Side-chain replacements in a minibinder against SAR1A

The target is the GTP-binding protein SAR1A from flowering plants (Mesangiospermae).

Target sequence: MFTNTTCERFYYLVDAVVYLVDAADKERFAESKKELDGLLSDDSLANVPFLVLGNKIDIPIAASEEELRYYLGLSNFTTGKGNVNLSDSNVRPLEVFMCSIVRKMGYGEGFKWMSQYIK

Starting binder sequence: QIIKVKAKSGKRVYLELPGGSKVVIKQYRNFSIILVKNFRPIIIAEIDDDDEDDYEYYFFFPKFR

Folding the sequences together gives this model.
Amino acid sequence: MFTNTTCERFYYLVDAVVYLVDAADKERFAESKKELDGLLSDDSLANVPFLVLGNKIDIPIAASEEELRYYLGLSNFTTGKGNVNLSDSNVRPLEVFMCSIVRKMGYGEGFKWMSQYIK
Amino acid sequence: QIIKVKAKSGKRVYLELPGGSKVVIKQYRNFSIILVKNFRPIIIAEIDDDDEDDYEYYFFFPKFR
Repeated sequence: MFTNTTCERFYYLVDAVVYLVDAADKERFAESKKELDGLLSDDSLANVPFLVLGNKIDIPIAASEEELRYYLGLSNFTTGKGNVNLSDSNVRPLEVFMCSIVRKMGYGEGFKWMSQYIK
Repeated sequence: QIIKVKAKSGKRVYLELPGGSKVVIKQYRNFSIILVKNFRPIIIAEIDDDDEDDYEYYFFFPKFR
């Protein structure tokens, strides 16, 4: 059995990207930014909503949302957490939500936000 | 419903979930890239990272309308 489906084909058919970052590991933010920038510059993902999750906010030294936005180069890049009408703008929805997966907090709001942009 | 998935750093995991969603997880040491096709509200599972190169994911499929 042969199909035309590959990882690259799955990649450009994607409805959503979730980018999960360990907010308590600040030493690796430059690496995280490099990979995120690669995704943001990929034409296959140009119209795909991005949800950035800063995880591990249960750890006291974890970066704040503002710090994570700064280190990832997103301070002026996000589209807003409210209901924003983007039909006329060609602007990809992208937002940062802080969460703690171990405390089961924060990510539900991010997924709810992103779901409004899923066709 | 909970589906436990383990992803090693530098590896990709390919999943087809109940409900028809298809997910690719590319795991790195301190971040994950999760690509979703036919998105349903998927709650990203707990990360068990006592092993720096291994992450475990639990996917929750709450019913949505």

All structures and effects on binding described here are computed, and none has been tested experimentally.

In the V23A/F39L mutant, predicted recognition of the target is about the same as for the starting binder. The replacements shrink side chains in the binder's third strand and in a loop. Neither sequence docks reliably, so there are no contacts to compare, and the starting binder remains the parent sequence.

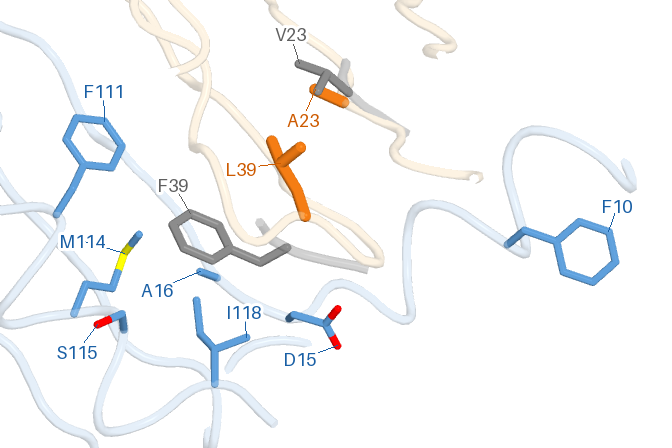
V23A and F39L with target residues including Phe10, Asp15 and Phe111; old side chains are gray, new ones orange and target residues blue. Here and below, any dashes link polar atoms that lie close in one sampled model; a bond that most other predictions lack is treated as absent in the text.

The K22E/I34L pair is predicted to reduce affinity. It reverses a charge in strand 3 and removes a β-branched residue from strand 4. Leucine favors strands less than isoleucine does, but with no trustworthy pose the cause stays open.

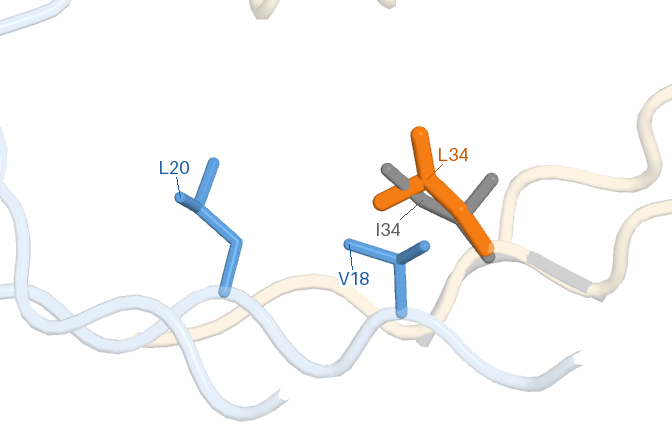
I34L with target Val18 and Leu20.

The modeled affinity of Y14D/V24L comes out about even with the parent sequence. An acid replaces a ring in strand 2 and a strand 3 side chain grows, while the binder's placement remains uncertain.

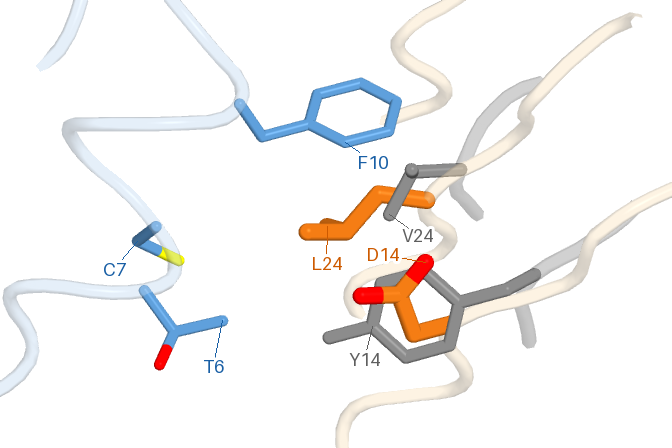
Y14D and V24L with target Thr6, Cys7 and Phe10.

In the I34Y/I43W mutant, predicted recognition is poorer. Large rings replace isoleucines in strands 4 and 5, and there is still no dependable pose to explain the loss.

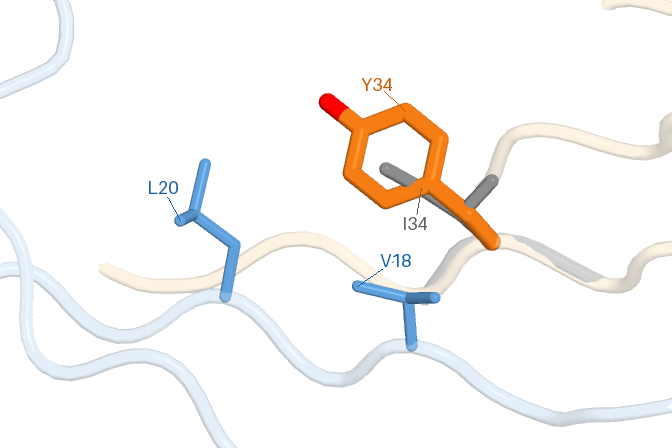
I34Y with target Val18 and Leu20.

The F31L/S32E pair is computed to lower affinity. Strand 4 loses a ring and gains a negative charge, with the docking again unresolved. The parent sequence is still the starting binder.

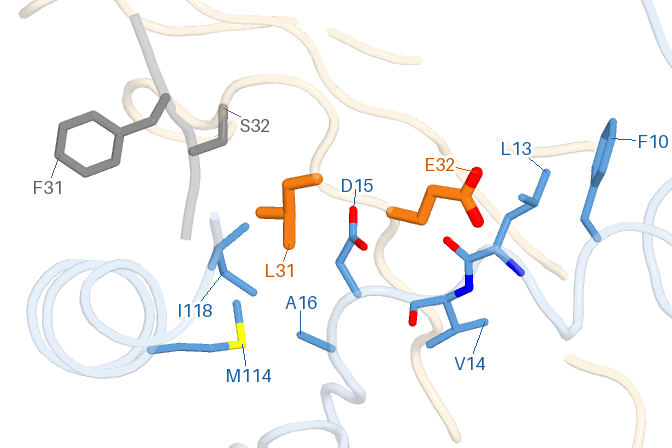
F31L and S32E with target residues including Phe10, Val14 and Asp15, the old binder superposed on the new pose.

The predicted affinity of R29K comes out ahead. A well-defined complex now appears, with the binder's loop residue Lys29 lying against target Arg28 and strand 4 running along the target's sheet. Both side chains at position 29 are positive, so the smaller lysine head may simply fit better beside an arginine, though there is no earlier pose to check this against. R29K joins the parent sequence.

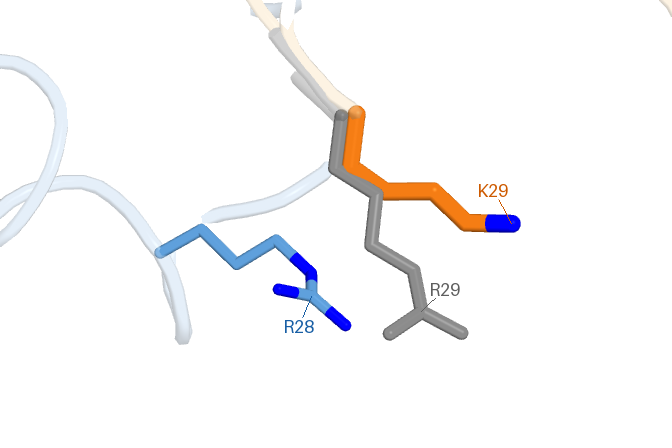
R29K with target Arg28.

In the I47E/R65Q mutant, modeled recognition is essentially intact. The hydrophobic contact of binder loop residue Ile47 with target Ile101 disappears with glutamate, and position 65 has no lasting contact in either form. Binder Ile43 picks up target Tyr107, perhaps offsetting the loss. The parent sequence is unchanged.

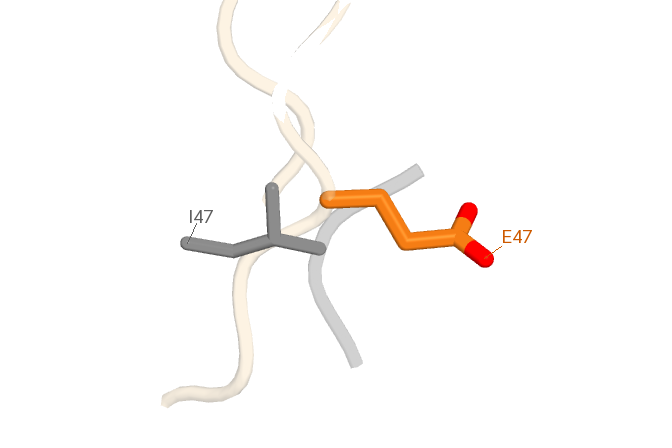
I47E, with the old binder superposed on the new pose and no target residue near enough to show.

The F31K/F64I pair is predicted to weaken binding. In the parent sequence, Phe31 of strand 4 rests against target Tyr19, Val21, Glu31, Ser32 and Glu35, while loop residue Phe64 only grazes target Ser115. The mutant no longer docks reliably. Losing the broad contact at 31 is a plausible cause, but the two replacements are not separated.

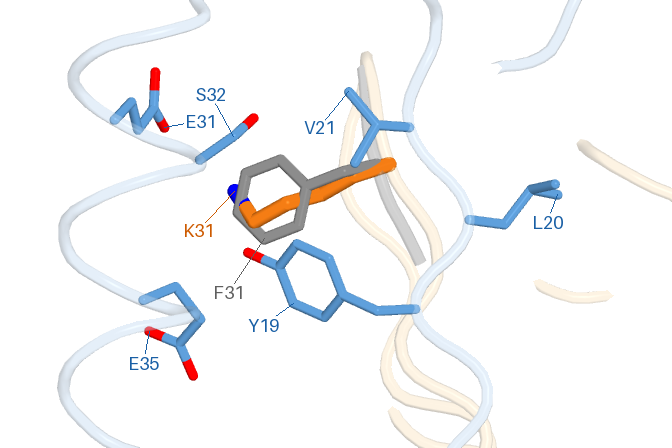
F31K with target residues including Tyr19, Val21, Glu31 and Glu35.

The computed affinity of F59L falls behind the parent sequence. Neither side chain at this strand 6 position holds a contact with the target, and binder Ile43 even gains one with target Tyr107. The contacts do not explain the result; the ring may support the binder's own fold.

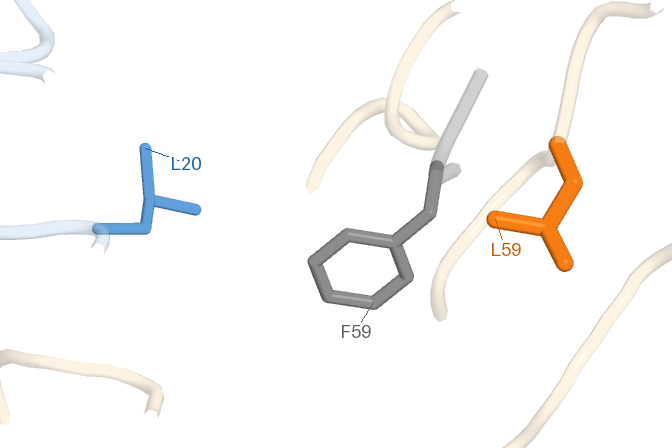
F59L with target Leu20.

In the Y14W/F64R mutant, predicted recognition is little changed. Binder Tyr14 touches target Cys7, whereas tryptophan meets target Phe2. Arg64 gives up the marginal contact with target Ser115, and binder Ile44 gains target Phe111. These small exchanges appear to balance, and neither replacement is kept.

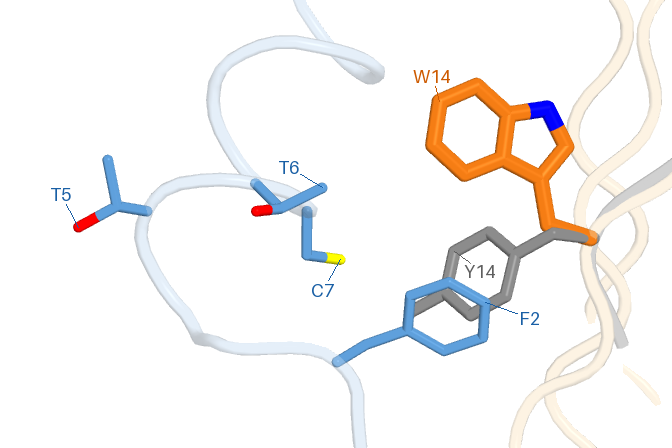
Y14W with target Phe2, Thr5, Thr6 and Cys7.

The F31R/S32A pair is predicted to enhance affinity greatly. Binder Arg31 keeps the ring's contacts with target Val21, Glu31 and Ser32, drops Tyr19, and forms a salt bridge with Glu35. A long cationic side chain suits this partly acidic patch, although the earlier lysine mutant suggests that charge alone may not suffice. Binder Ala32 retains the backbone hydrogen bond to target Leu20 but loses serine's packing against it. Nearby, binder Asn30 gains hydrogen bonds to target Ser32 and the Arg28 backbone, and binder Ile33 meets target Glu35 as binder Tyr28 lets go of it. The gain belongs to the pair, and both replacements enter the parent sequence.

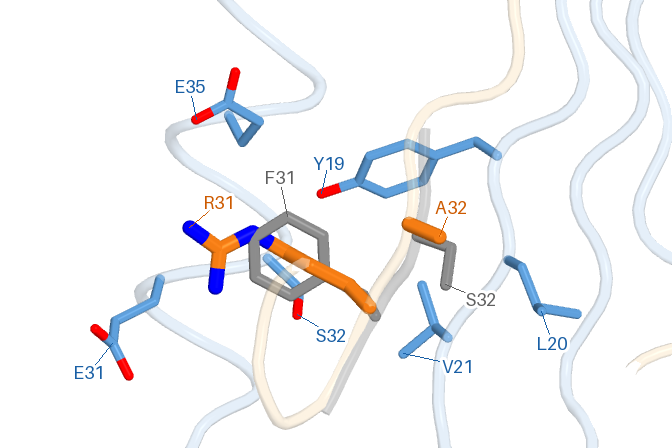
F31R and S32A with target residues including Leu20, Val21, Glu31 and Glu35.

The modeled affinity of I34V/I42L comes out far behind. Binder Val34 preserves the backbone pairing and side-chain contact with target Val18, and loop residue Leu42 meets target Phe111 more fully than isoleucine does. The losses lie elsewhere: the salt bridge from binder Arg31 breaks, binder Lys37 leaves target Val14, and binder Ile43 leaves target Gly108. Small changes in shape may be shifting the whole interface.

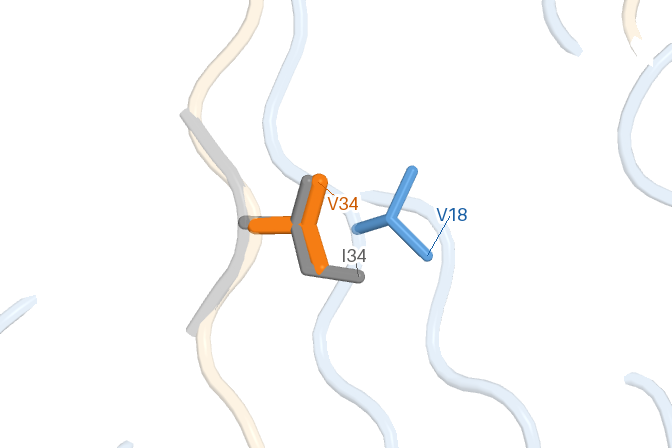
I34V with target Val18.

In the K63E mutant, predicted recognition is much poorer. This loop position has no persistent target contact with either charge, yet binder strand 5 loses its contacts with target Tyr107 and Gly108 and the hydrogen bond from its Glu46 to target Asn55. The effect seems indirect, perhaps through repulsion from the binder's own acidic stretch.

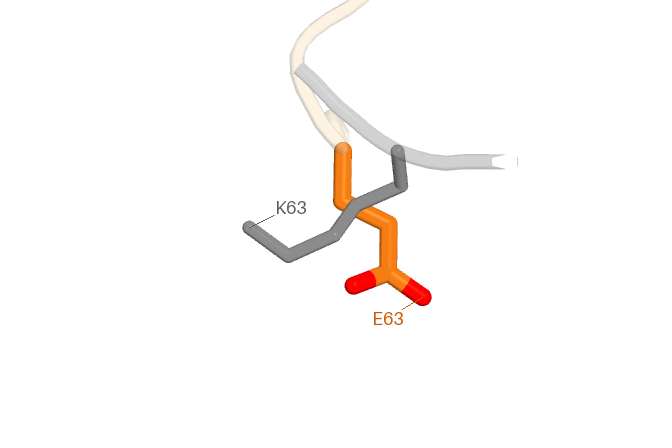
K63E, with no target residue near enough to show.

The V36I/F59L pair is computed to reduce affinity sharply. Ile36 in strand 4 keeps valine's backbone hydrogen bonds to target Asp15 and Ala16, and position 59 remains out of contact. Binder Lys37, Phe39 and Ile43 lose target Val14, Ala16 and Gly108, respectively. F59L is the likelier cause, given its earlier result alone.

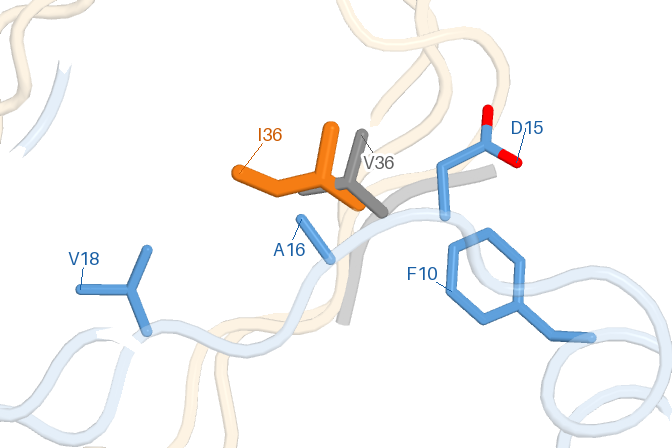
V36I with target Phe10, Asp15, Ala16 and Val18.

The predicted affinity of V24L/F39L trails the parent sequence by a wide margin. Binder position 24 touches target Phe10 either way. Loop residue Phe39 spans target Ala16, Phe111, Met114, Ser115 and Ile118, but leucine keeps only Ile118 and the backbone hydrogen bond to Asp15. Binder Ile43 and Ala45 also lose contacts with that target helix. Leucine probably underfills the site, although V24L may contribute.

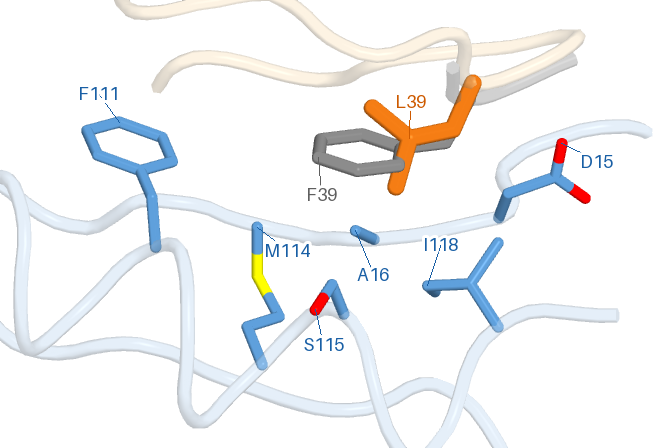
F39L with target Asp15, Ala16, Phe111, Met114, Ser115 and Ile118.

When F59L is made alone in the current parent sequence, modeled recognition is much poorer. The position still makes no lasting contact, but binder Arg31 loses its salt bridge, and the contacts with target Val14 and Gly108 go too. This replacement could account for the V36I/F59L result by itself, and it supports a structural role for Phe59.

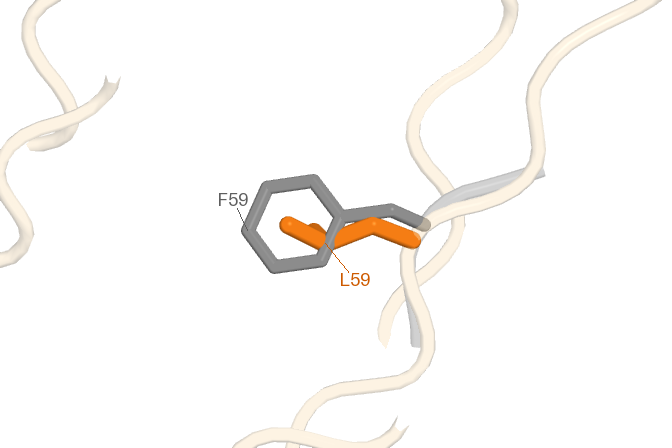
F59L, with no target residue near enough to show.

The V24L/V36I pair is predicted to lower affinity substantially. Binder Leu24 adds target Cys7 to its contact with Phe10, and Ile36 keeps its backbone pairing. Binder Tyr14, Lys22 and Lys37 also gain contacts with target Phe10, while binder Ile43 loses target Tyr107, Gly108 and Phe111. Both V24L mutants of this parent sequence show such a trade, suggesting that extra bulk at 24 tips the binder away from the Phe111 helix.

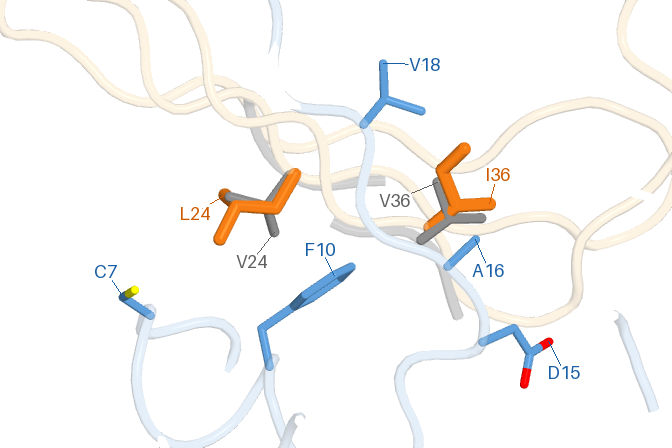
V24L and V36I with target Cys7, Phe10, Asp15, Ala16 and Val18.

The computed affinity of V36I/F39Y comes out ahead. Ile36 pairs with the target backbone as valine does. Binder Tyr39 keeps the backbone hydrogen bond to target Asp15 and the contacts with Met114, Ser115 and Ile118, trades packing against Ala16 and Phe111 for Asp15, and adds a hydrogen bond to Ser115. Binder Ile42 settles against target Phe111, and binder Lys37 bonds to the target Phe10 backbone. A ring with a polar tip suits this mixed surface and plausibly explains the gain, though F39Y is not tested alone. Both replacements are carried forward.

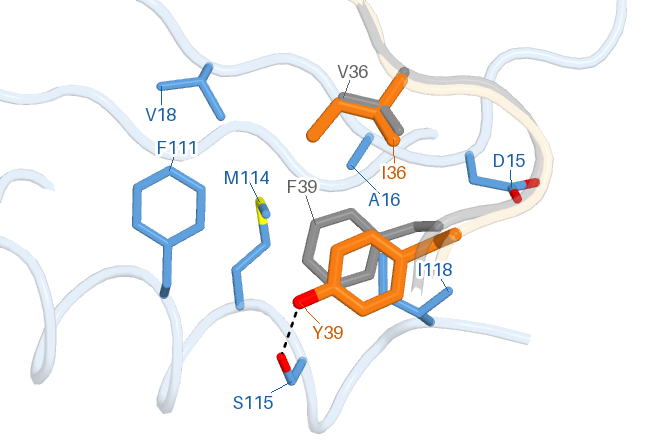
V36I and F39Y with target residues including Asp15, Ala16, Met114, Ser115 and Ile118.

In the F64R mutant, predicted recognition is much poorer. Binder Phe64 now lies against target Phe111, Lys112 and Ser115, and arginine holds none of these contacts. Binder Ile42 also loses target Phe111, and binder Glu46 loses its backbone hydrogen bond to target Tyr107. The same replacement is tolerated alongside Y14W, when the ring hardly reaches the target, so its cost probably depends on how well Phe64 is seated.

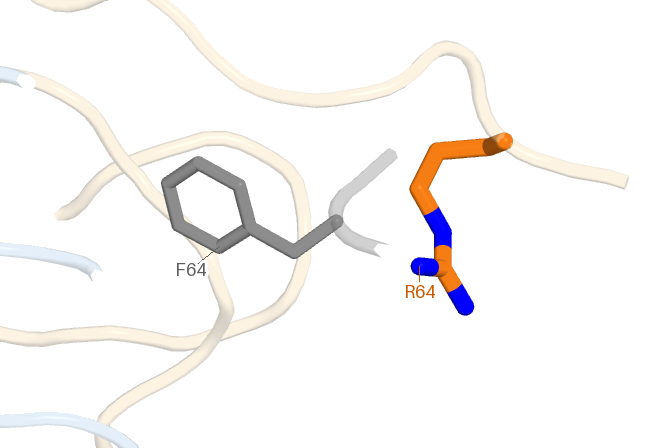
F64R, with the old binder superposed on the new pose and no target residue near enough to show.

The best design carries R29K, F31R, S32A, V36I and F39Y. It has a confidently modeled interface and is predicted to bind far better than the starting binder.

Final binder sequence: QIIKVKAKSGKRVYLELPGGSKVVIKQYKNRAIILIKNYRPIIIAEIDDDDEDDYEYYFFFPKFR

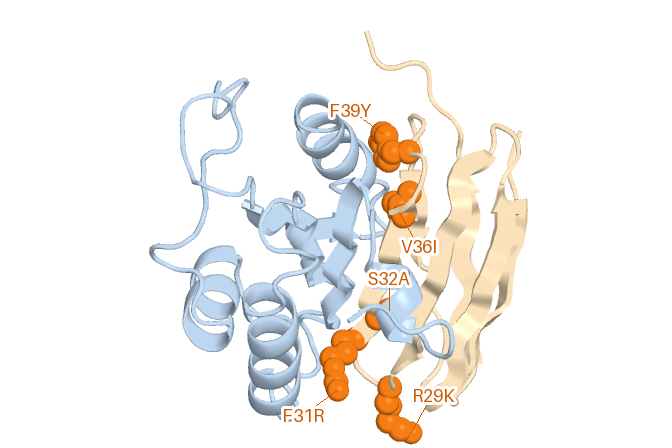
The final complex, with the target pale blue, the binder pale orange and the side chains that differ from the start as orange spheres.

Against this target, the predictions favor a binder strand that extends the target's sheet, with binder residues 30, 32, 34 and 36 pairing through the backbone along target Asp15 to Asp22. At one end they favor lysine at binder position 29 and arginine at 31, reaching target Glu35, beside a small residue at 32. At the other they favor an aromatic residue at 39, preferably tyrosine bonding to target Ser115, in company with Ile36. The target helix bearing Tyr107 and Phe111 is best covered by hydrophobic side chains at binder positions 42 to 45 and phenylalanine at 64.

The predictions disfavor leucine at binder position 39, arginine in place of a well-seated Phe64, and extra bulk at 24 that gains target Phe10 contacts at the expense of the Phe111 helix. They also favor keeping Ile34 and Ile42, and leaving Phe59 and Lys63 in place even though neither holds a target contact.